A binder for this site on the bacterial DUF4242 domain-containing protein has to cover a nonpolar patch while satisfying the polar groups around it. The patch combines a tryptophan with alanines, glycines and prolines, which offer little side chain to grip, and it is bordered by glutamates and asparagines that call for charged or hydrogen-bonding partners. All structures and outcomes here are computed predictions, not experimental measurements.

Target sequence: MFVAVEHTIQDPEAFWAKAGEIVPNLPAHVKLHQCFPNKNGTRGICIWEGESVRAIQSYLDGQVGHVSSNEYFEVENKDSIALPSGITSSARSGRTSDDTTGRRAPGASAPPA

The starting minibinder, 92 residues long: MSKYSPRDERIVRRFMRRAERAIREVLPPEEAERKIRIGREIAEKQPNARKAIKSFHWFMDPAVMLSEDASPEDKERFERELEEAYEEAMSQ

Structure prediction before any mutation:
Amino acid sequence: MFVAVEHTIQDPEAFWAKAGEIVPNLPAHVKLHQCFPNKNGTRGICIWEGESVRAIQSYLDGQVGHVSSNEYFEVENKDSIALPSGITSSARSGRTSDDTTGRRAPGASAPPA
Amino acid sequence: MSKYSPRDERIVRRFMRRAERAIREVLPPEEAERKIRIGREIAEKQPNARKAIKSFHWFMDPAVMLSEDASPEDKERFERELEEAYEEAMSQ
Repeated sequence: MFVAVEHTIQDPEAFWAKAGEIVPNLPAHVKLHQCFPNKNGTRGICIWEGESVRAIQSYLDGQVGHVSSNEYFEVENKDSIALPSGITSSARSGRTSDDTTGRRAPGASAPPA
Repeated sequence: MSKYSPRDERIVRRFMRRAERAIREVLPPEEAERKIRIGREIAEKQPNARKAIKSFHWFMDPAVMLSEDASPEDKERFERELEEAYEEAMSQ
């Protein structure tokens, strides 16, 4: 299942440091699919996958709840609703827990297979 | 905690050197050194070289791209340099 997380980040340096620490070592049932920070890193909208909203909330509040205020709600990946450009479940895209390269196509690059 | 192989140590060190040079070129010295120190600390916690590189990369990108002290042109150059260093390191 997918969980949207809205971060309000009180300590951006500490928050992004913790994120860099935990993302390569997520629990087996937890995945980060997308991470969209605002320009100064004080807000973020992320798409997670896990067992439940409660499970994702418990994990993330335990890791970053001391430096952020977070809101959690279930979302779905519906085929008829457009996703942001360059996001697919099988392609290398923005920031994910499994990203091997951060190469992004700002416009005209070939889509990854 | 454990040391990497000599080969992996070389790969990590080269990646860190390239990434750190790129951040120093676009951020004020005090901010650059603070963020480099944090990135090194995070990478040291990782169980292997690949995760250390991934962790450092995951932190350094927002450290610069979300900074108000770097121009859009500098951010574009930084992202290119960081991604080239990352691709080199991860391809080995």

Binder helix 2 lays Ile38 and Ile42 against a target helix, while its Arg34 and Lys45 form salt bridges with target Glu13 and Glu21, respectively. In the following loop, Gln46 hydrogen-bonds to the target. Helix 3 sets Trp58, Phe59, Pro62 and Leu66 around target Trp16. Each design is made from the best one so far, called the reference, and compared with it.

The Phe59Tyr and Asp61Asn variant is assessed against the starting binder, and its predicted binding is better. Both substitutions lie in helix 3. Tyr59 keeps the phenylalanine's packing on target Trp16 and Ala17 while adding a hydroxyl. Asn61 removes a negative charge and gives up a marginal contact with target Arg95. The binder shifts on the target, and neither substitution can be credited alone. This design becomes the reference.

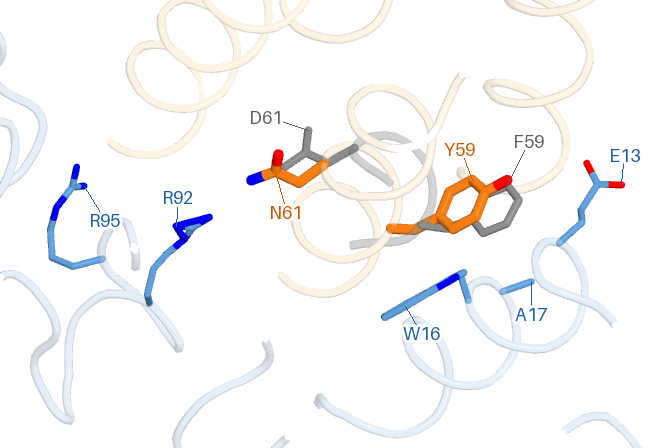
Phe59Tyr and Asp61Asn near target Glu13, Trp16, Ala17 and Arg95, with old side chains gray, new ones orange and target residues blue. Dashes in these pictures mark polar contacts in a single prediction; a bond that most other predictions lack is treated as absent in the text.

Versus the reference, Glu81Leu is predicted to bind better. This helix 4 position has no lasting contact with the target as either residue. The pose moves, parting binder Ile42 from target Gly20 and binder Trp58 from target Leu32, so the contacts do not explain the gain. Leu81 is carried forward.

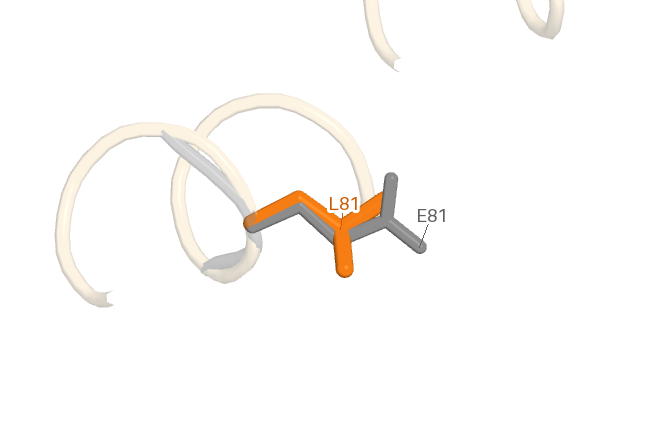
Glu81Leu, with the old binder laid onto the new pose and no target residue near enough to draw.

Applied together, Arg18Glu, Gln46Lys and Arg80Lys are predicted to be highly detrimental to binding. Of the three positions, only 46 engages the target. Its glutamine hydrogen-bonds to both the target's Glu21 backbone and Asn25, whereas lysine holds Glu21 alone. Binder Lys51 also loses Asn25, and Lys54 leaves target Pro24. Loosening this polar edge may account for the loss, though the other substitutions could contribute. The reference stands.

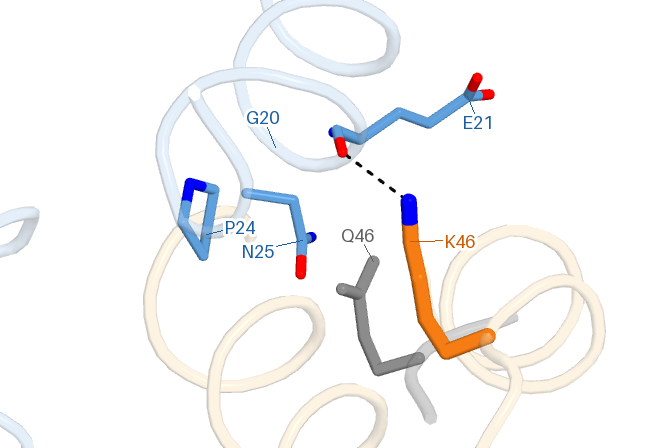
Gln46Lys beside target Gly20, Glu21, Pro24 and Asn25.

Carrying Ile42Met, Pro62Lys and Met65Ile, the design is expected to be a much weaker binder than the reference. Met42 retains the isoleucine's contacts with target Ala17 and Glu21 and adds Gly20, and Lys62 rests on target Trp16 as proline does. The visible loss is at 65, where methionine lies against target Pro37 and Lys39 but the shorter, branched isoleucine only grazes Lys39. The cause is not isolated, and all three are dropped.

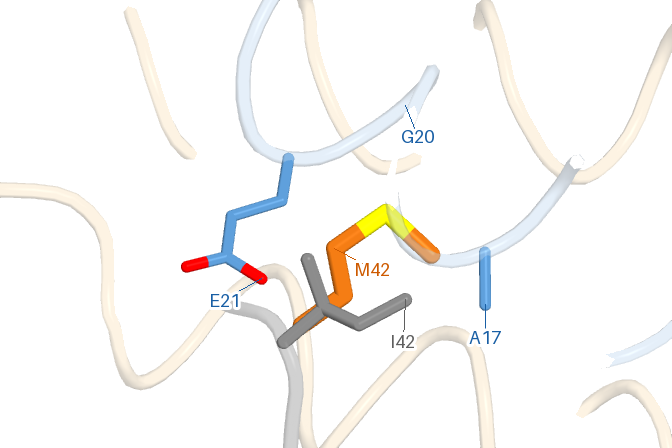
Ile42Met with target Ala17, Gly20 and Glu21.

The Gln46Met variant is weighed against the reference, and its computed binding is about equivalent. Methionine trades the hydrogen bonds to the target's Glu21 backbone and Asn25 for packing against Glu21. This single substitution suggests that those bonds are replaceable, so losing one at position 46 is unlikely to explain the Lys46 design by itself. Gln46 stays.

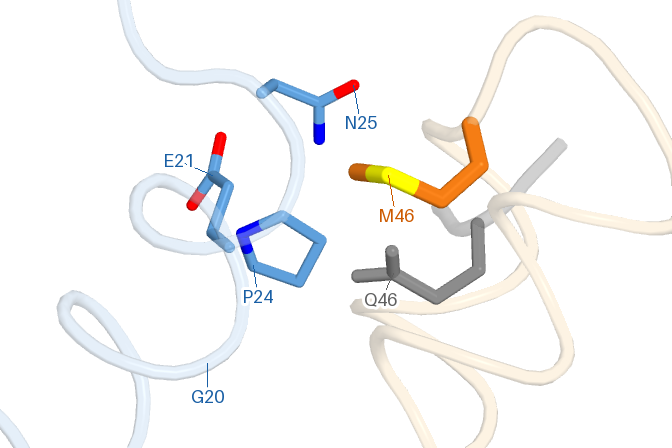
Gln46Met among target Gly20, Glu21, Pro24 and Asn25.

Compared with the reference, the Arg34Phe and Lys45His design is predicted to bind far worse. The original residues pair with target Glu13 and Glu21, but phenylalanine is uncharged and histidine is mostly so at neutral pH. The variant cannot be placed reliably on the target, leaving its contacts unknown. Removal of both helix 2 salt bridges is a plausible cause, and neither substitution is kept.

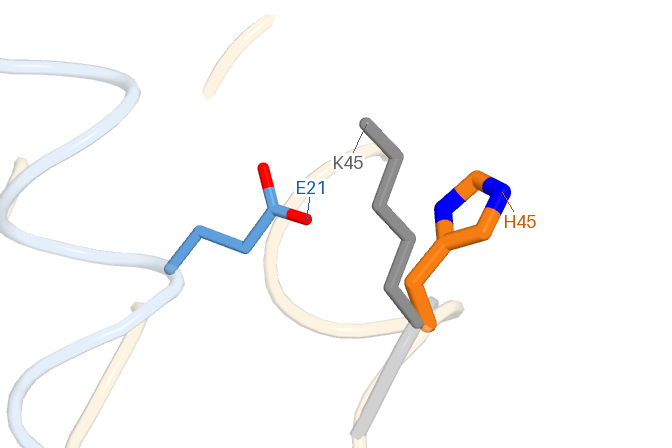
Lys45His near target Glu21, with the variant laid onto the earlier design's pose.

In this binder, Gln46His with Leu66Trp is predicted to harm binding greatly. His46 keeps the bond to the target's Glu21 backbone but misses Asn25. Trp66 preserves leucine's contacts with target Trp16, Asn40 and Gly41, exchanging Pro12 for Pro37 and Lys39. The pose changes, and binder Lys35 gains a salt bridge to target Glu13. The bulky indole may be displacing the binder, although the histidine's effect cannot be separated. The reference is unchanged.

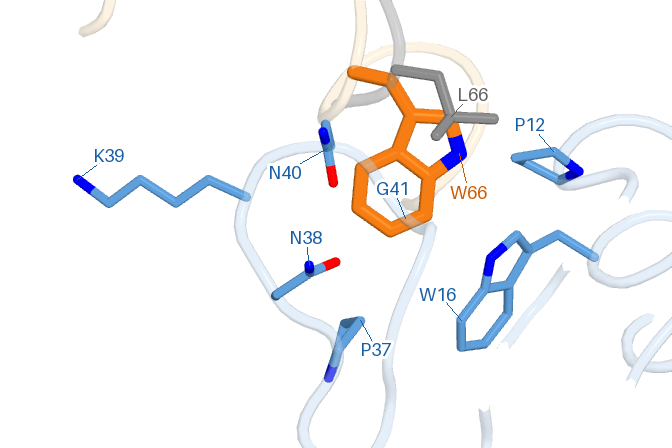
Leu66Trp with target Pro12, Trp16 and the stretch from Pro37 to Gly41.

With Lys35Arg, Lys54Leu and Tyr59Gln, the binder is expected to be far weaker than the reference. Arg35 turns a glancing contact with target Glu13 into a salt bridge, and Leu54 still meets target Pro24. Gln59, however, abandons the aromatic packing on target Trp16 and Ala17 and merely brushes Gly20. Binder Lys45 and Gln46 also lose their bonds to target Glu21. The ring at 59 may help seat the whole interface, and the reference retains it.

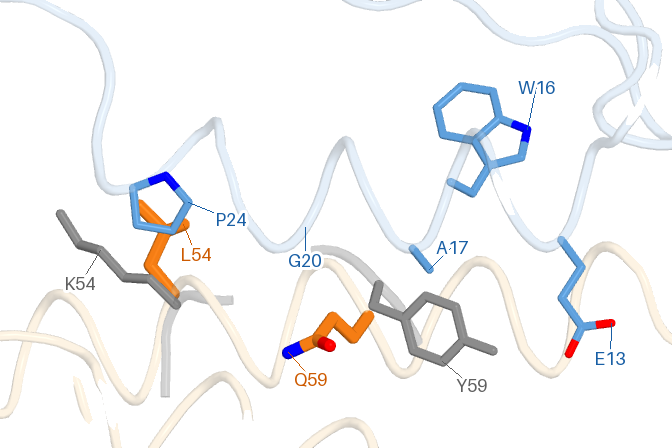
Tyr59Gln and Lys54Leu with target Glu13, Trp16, Ala17, Gly20 and Pro24.

The Ile38Arg and Trp58Leu variant is set against the reference, and its modelled binding is worse. Ile38 leans on target Glu13, whereas arginine hardly reaches Ala17. Leu58 covers target Trp16, Ala19, Gly20 and Val23, but lacks tryptophan's reach to Cys35. New contacts from binder Ile42 to Gly20 and Tyr59 to Glu13 apparently do not repay the lost packing, and the design is set aside.

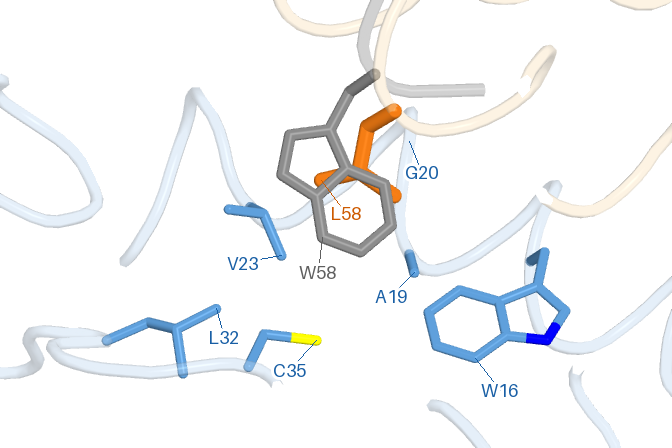
Trp58Leu with target Trp16, Ala19, Gly20, Val23, Leu32 and Cys35.

Relative to the reference, Lys54Arg with Pro62Ala is predicted to bind better. Arginine keeps both the positive charge and the contact with target Pro24, while alanine gives up proline's contact with target Trp16. These contacts offer no clear reason for the gain. Alanine suits a helix better than proline, but the earlier Lys62 design shows that removing this proline does not guarantee improvement. Both substitutions enter the reference.

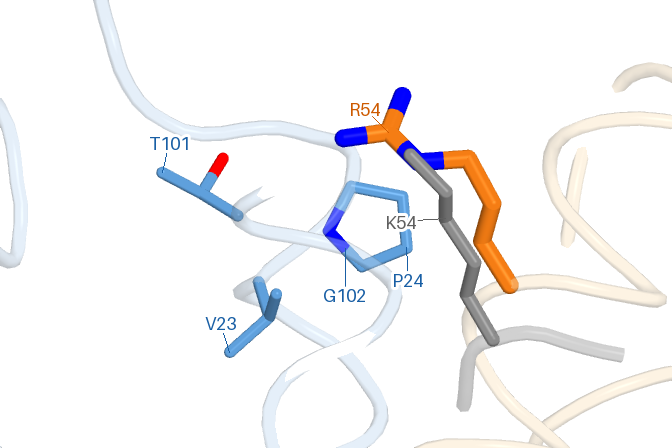
Lys54Arg near target Val23, Pro24, Thr101 and Gly102.

Introduced together, Trp58Phe, Ala62Lys and Leu66Phe are predicted to be roughly neutral for binding. The smaller ring at 58 loses target Val23. Lys62 reaches target Trp16 and Pro37, which alanine does not, and Phe66 adds target Lys39 and Asn40 to leucine's contacts. Gains and losses may cancel, so this does not show that phenylalanine alone can replace Trp58. The reference remains as it is.

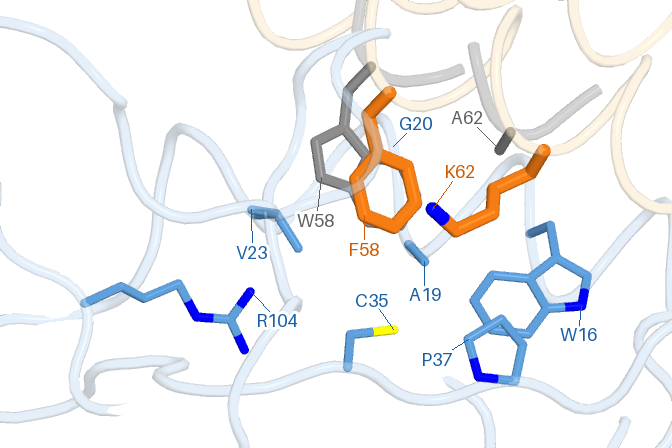
Trp58Phe and Ala62Lys with target Trp16, Ala19, Gly20, Val23, Cys35 and Pro37.

Bearing Met65Lys, Leu66Ile and Glu87Lys, the design is expected to be a stronger binder than the reference. Position 65 only skims target Lys39 before and after, position 87 makes no persistent contact, and Ile66 meets target Trp16, Pro37 and Gly41 just as leucine does. The gains appear elsewhere in helix 3, where Ser55 now rests against target Pro24 and Trp58 reaches target Cys35. A subtly better fit or the more positive net charge could be responsible. All three are carried forward.

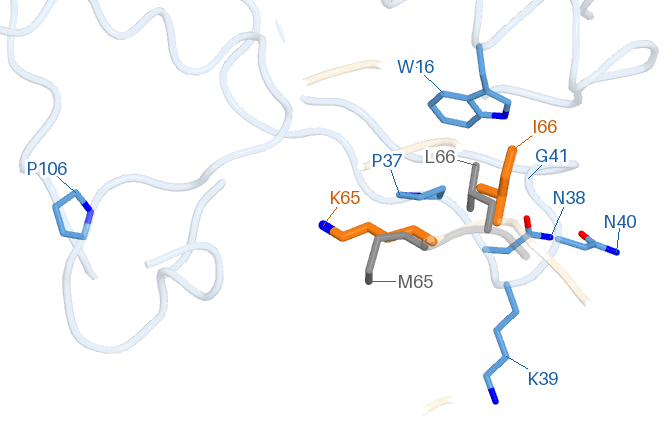
Leu66Ile and Met65Lys beside target Trp16 and residues Pro37 to Gly41.

The Tyr59Met and Ile66Phe variant is evaluated against this reference, and its predicted binding is worse. Met59 keeps target Ala17 but loses Trp16, again suggesting a role for the aromatic ring. Phe66 adds target Asn40, yet in the altered pose binder Glu68 loses that same residue and Ser55 leaves target Pro24. Neither substitution is adopted.

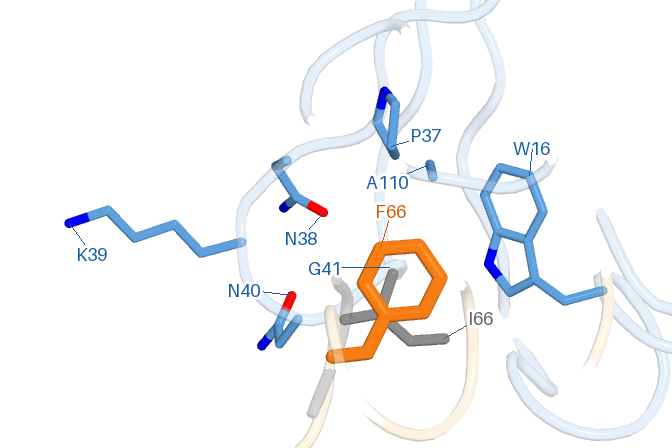
Ile66Phe with target Trp16, Pro37, Asn40 and Gly41.

Versus the reference, the design with Arg34Tyr, Arg54Glu and Ile66Asp is computed to bind far worse. It replaces the residues that pair with target Glu13, touch Pro24, and cover Trp16, Pro37 and Gly41. No dependable pose emerges, so any explanation rests on chemistry. The binder becomes more negative against a helix bearing glutamates, and a carboxylate at 66 would be costly to bury. The design is discarded.

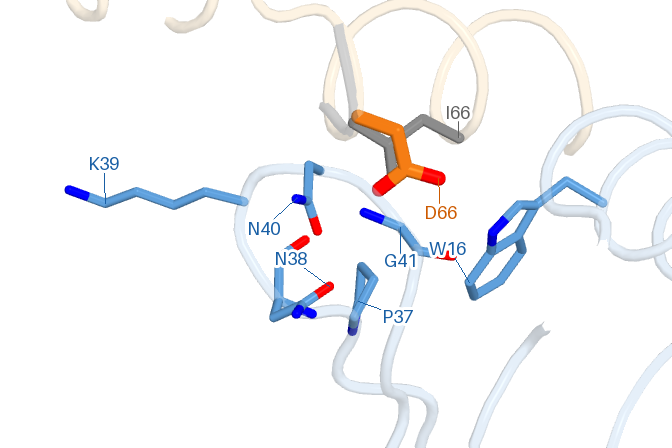
Ile66Asp near target Trp16 and Pro37 to Gly41, with the variant laid onto the earlier design's pose.

Applied to this binder, Arg50Lys and Ser55Leu are predicted to be severely detrimental to binding. Arg50 has no regular partner on the target, whereas Ser55 hydrogen-bonds to the target's Gly20 backbone and sits against Pro24. The variant's placement is too uncertain to give contacts. Leucine is the likelier cause, since it lacks the hydroxyl and adds bulk where the chains come close. The reference keeps both original residues.

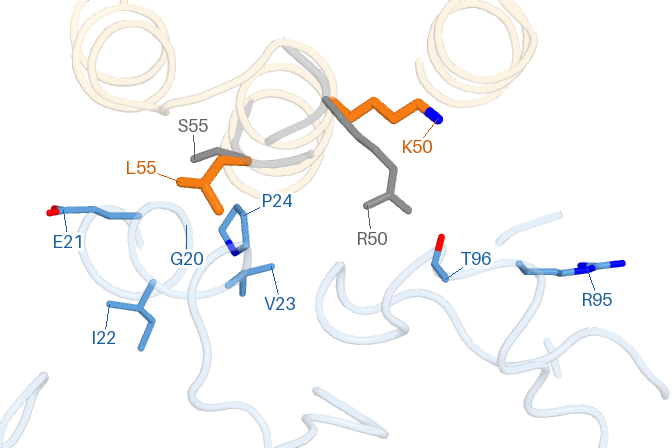
Ser55Leu and Arg50Lys with target Gly20 to Pro24, shown with the variant laid onto the earlier design's pose.

Carrying Lys51Met, Arg54Lys and Ala62Arg, the binder is expected to be weaker than the reference. Positions 51 and 54 still touch target Pro24, and Arg62 makes fuller contact with target Trp16 than alanine does. Met51, though, loses lysine's hydrogen bond to target Asn25, and binder Ser55 loses its bond to target Gly20. These polar losses may outweigh the added packing. Nothing is carried forward.

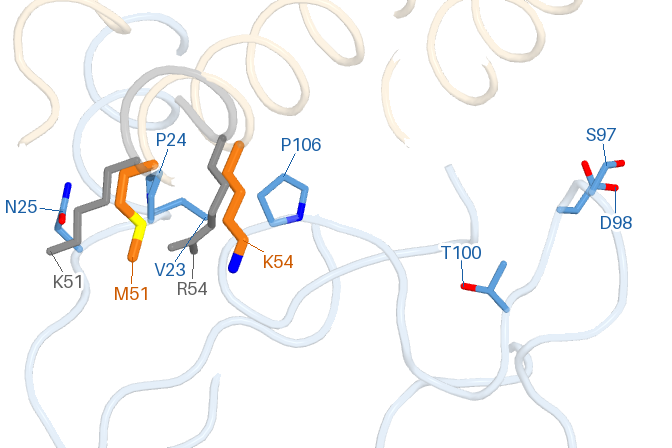
Arg54Lys and Lys51Met near target Val23, Pro24 and Asn25.

The Arg54Lys and Ile66Phe variant is compared with the reference, and its modelled binding is far worse. Lys54 stays on target Pro24, and Phe66 adds target Asn40 and Pro106 to isoleucine's contacts. As in the other Ile66Phe design, binder Ser55 comes away from Pro24 and Glu68 from Asn40. The repetition suggests that the larger ring disturbs this reference's fit, although neither design isolates it. The reference holds.

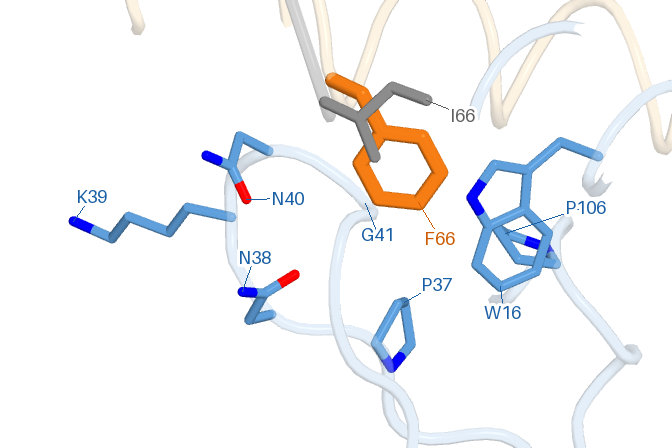
Ile66Phe with target Trp16, Pro37 to Gly41, and Pro106.

The best design overall therefore carries Lys54Arg, Phe59Tyr, Asp61Asn, Pro62Ala, Met65Lys, Leu66Ile, Glu81Leu and Glu87Lys. It is predicted to bind far better than the starting binder, and its interface is modelled with confidence.

Final sequence: MSKYSPRDERIVRRFMRRAERAIREVLPPEEAERKIRIGREIAEKQPNARKAIRSFHWYMNAAVKISEDASPEDKERFERLLEEAYKEAMSQ

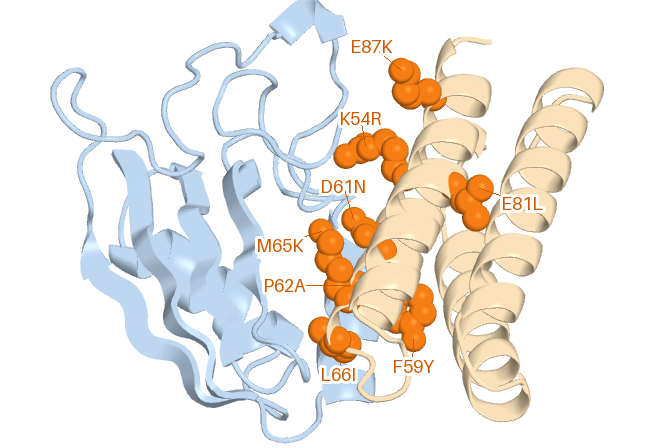
The whole final complex, with the target pale blue, the binder pale orange and side chains that differ from the start as orange spheres.

For this target, the predictions favor a nonpolar center on binder helix 3. Trp58 spans the target surface from Trp16 to Leu32 and Cys35, an aromatic ring at 59 covers Trp16 and Ala17, and a medium-sized aliphatic residue at 66 fits against Trp16, Pro37 and Gly41. Nearby, a small hydrogen-bond donor at 55 suits the target's Gly20 backbone.

Around that center, they favor positive residues at binder positions 34 and 45 facing target Glu13 and Glu21, with isoleucines at 38 and 42 between them. Lys51 and Arg54 serve the target's Pro24 and Asn25 loop, while position 46 accepts glutamine or methionine. Leu81 helps without contacting the target.

The predictions argue against removing the helix 2 charges, enlarging 55, giving up the rings at 58 and 59, or placing an acid at 66. Designs with an aromatic residue at 66 at best break even. These cautions are inferences from combined substitutions. Extra contacts alone are also a poor guide, since no design that gains a salt bridge from binder position 35 to target Glu13 improves predicted binding.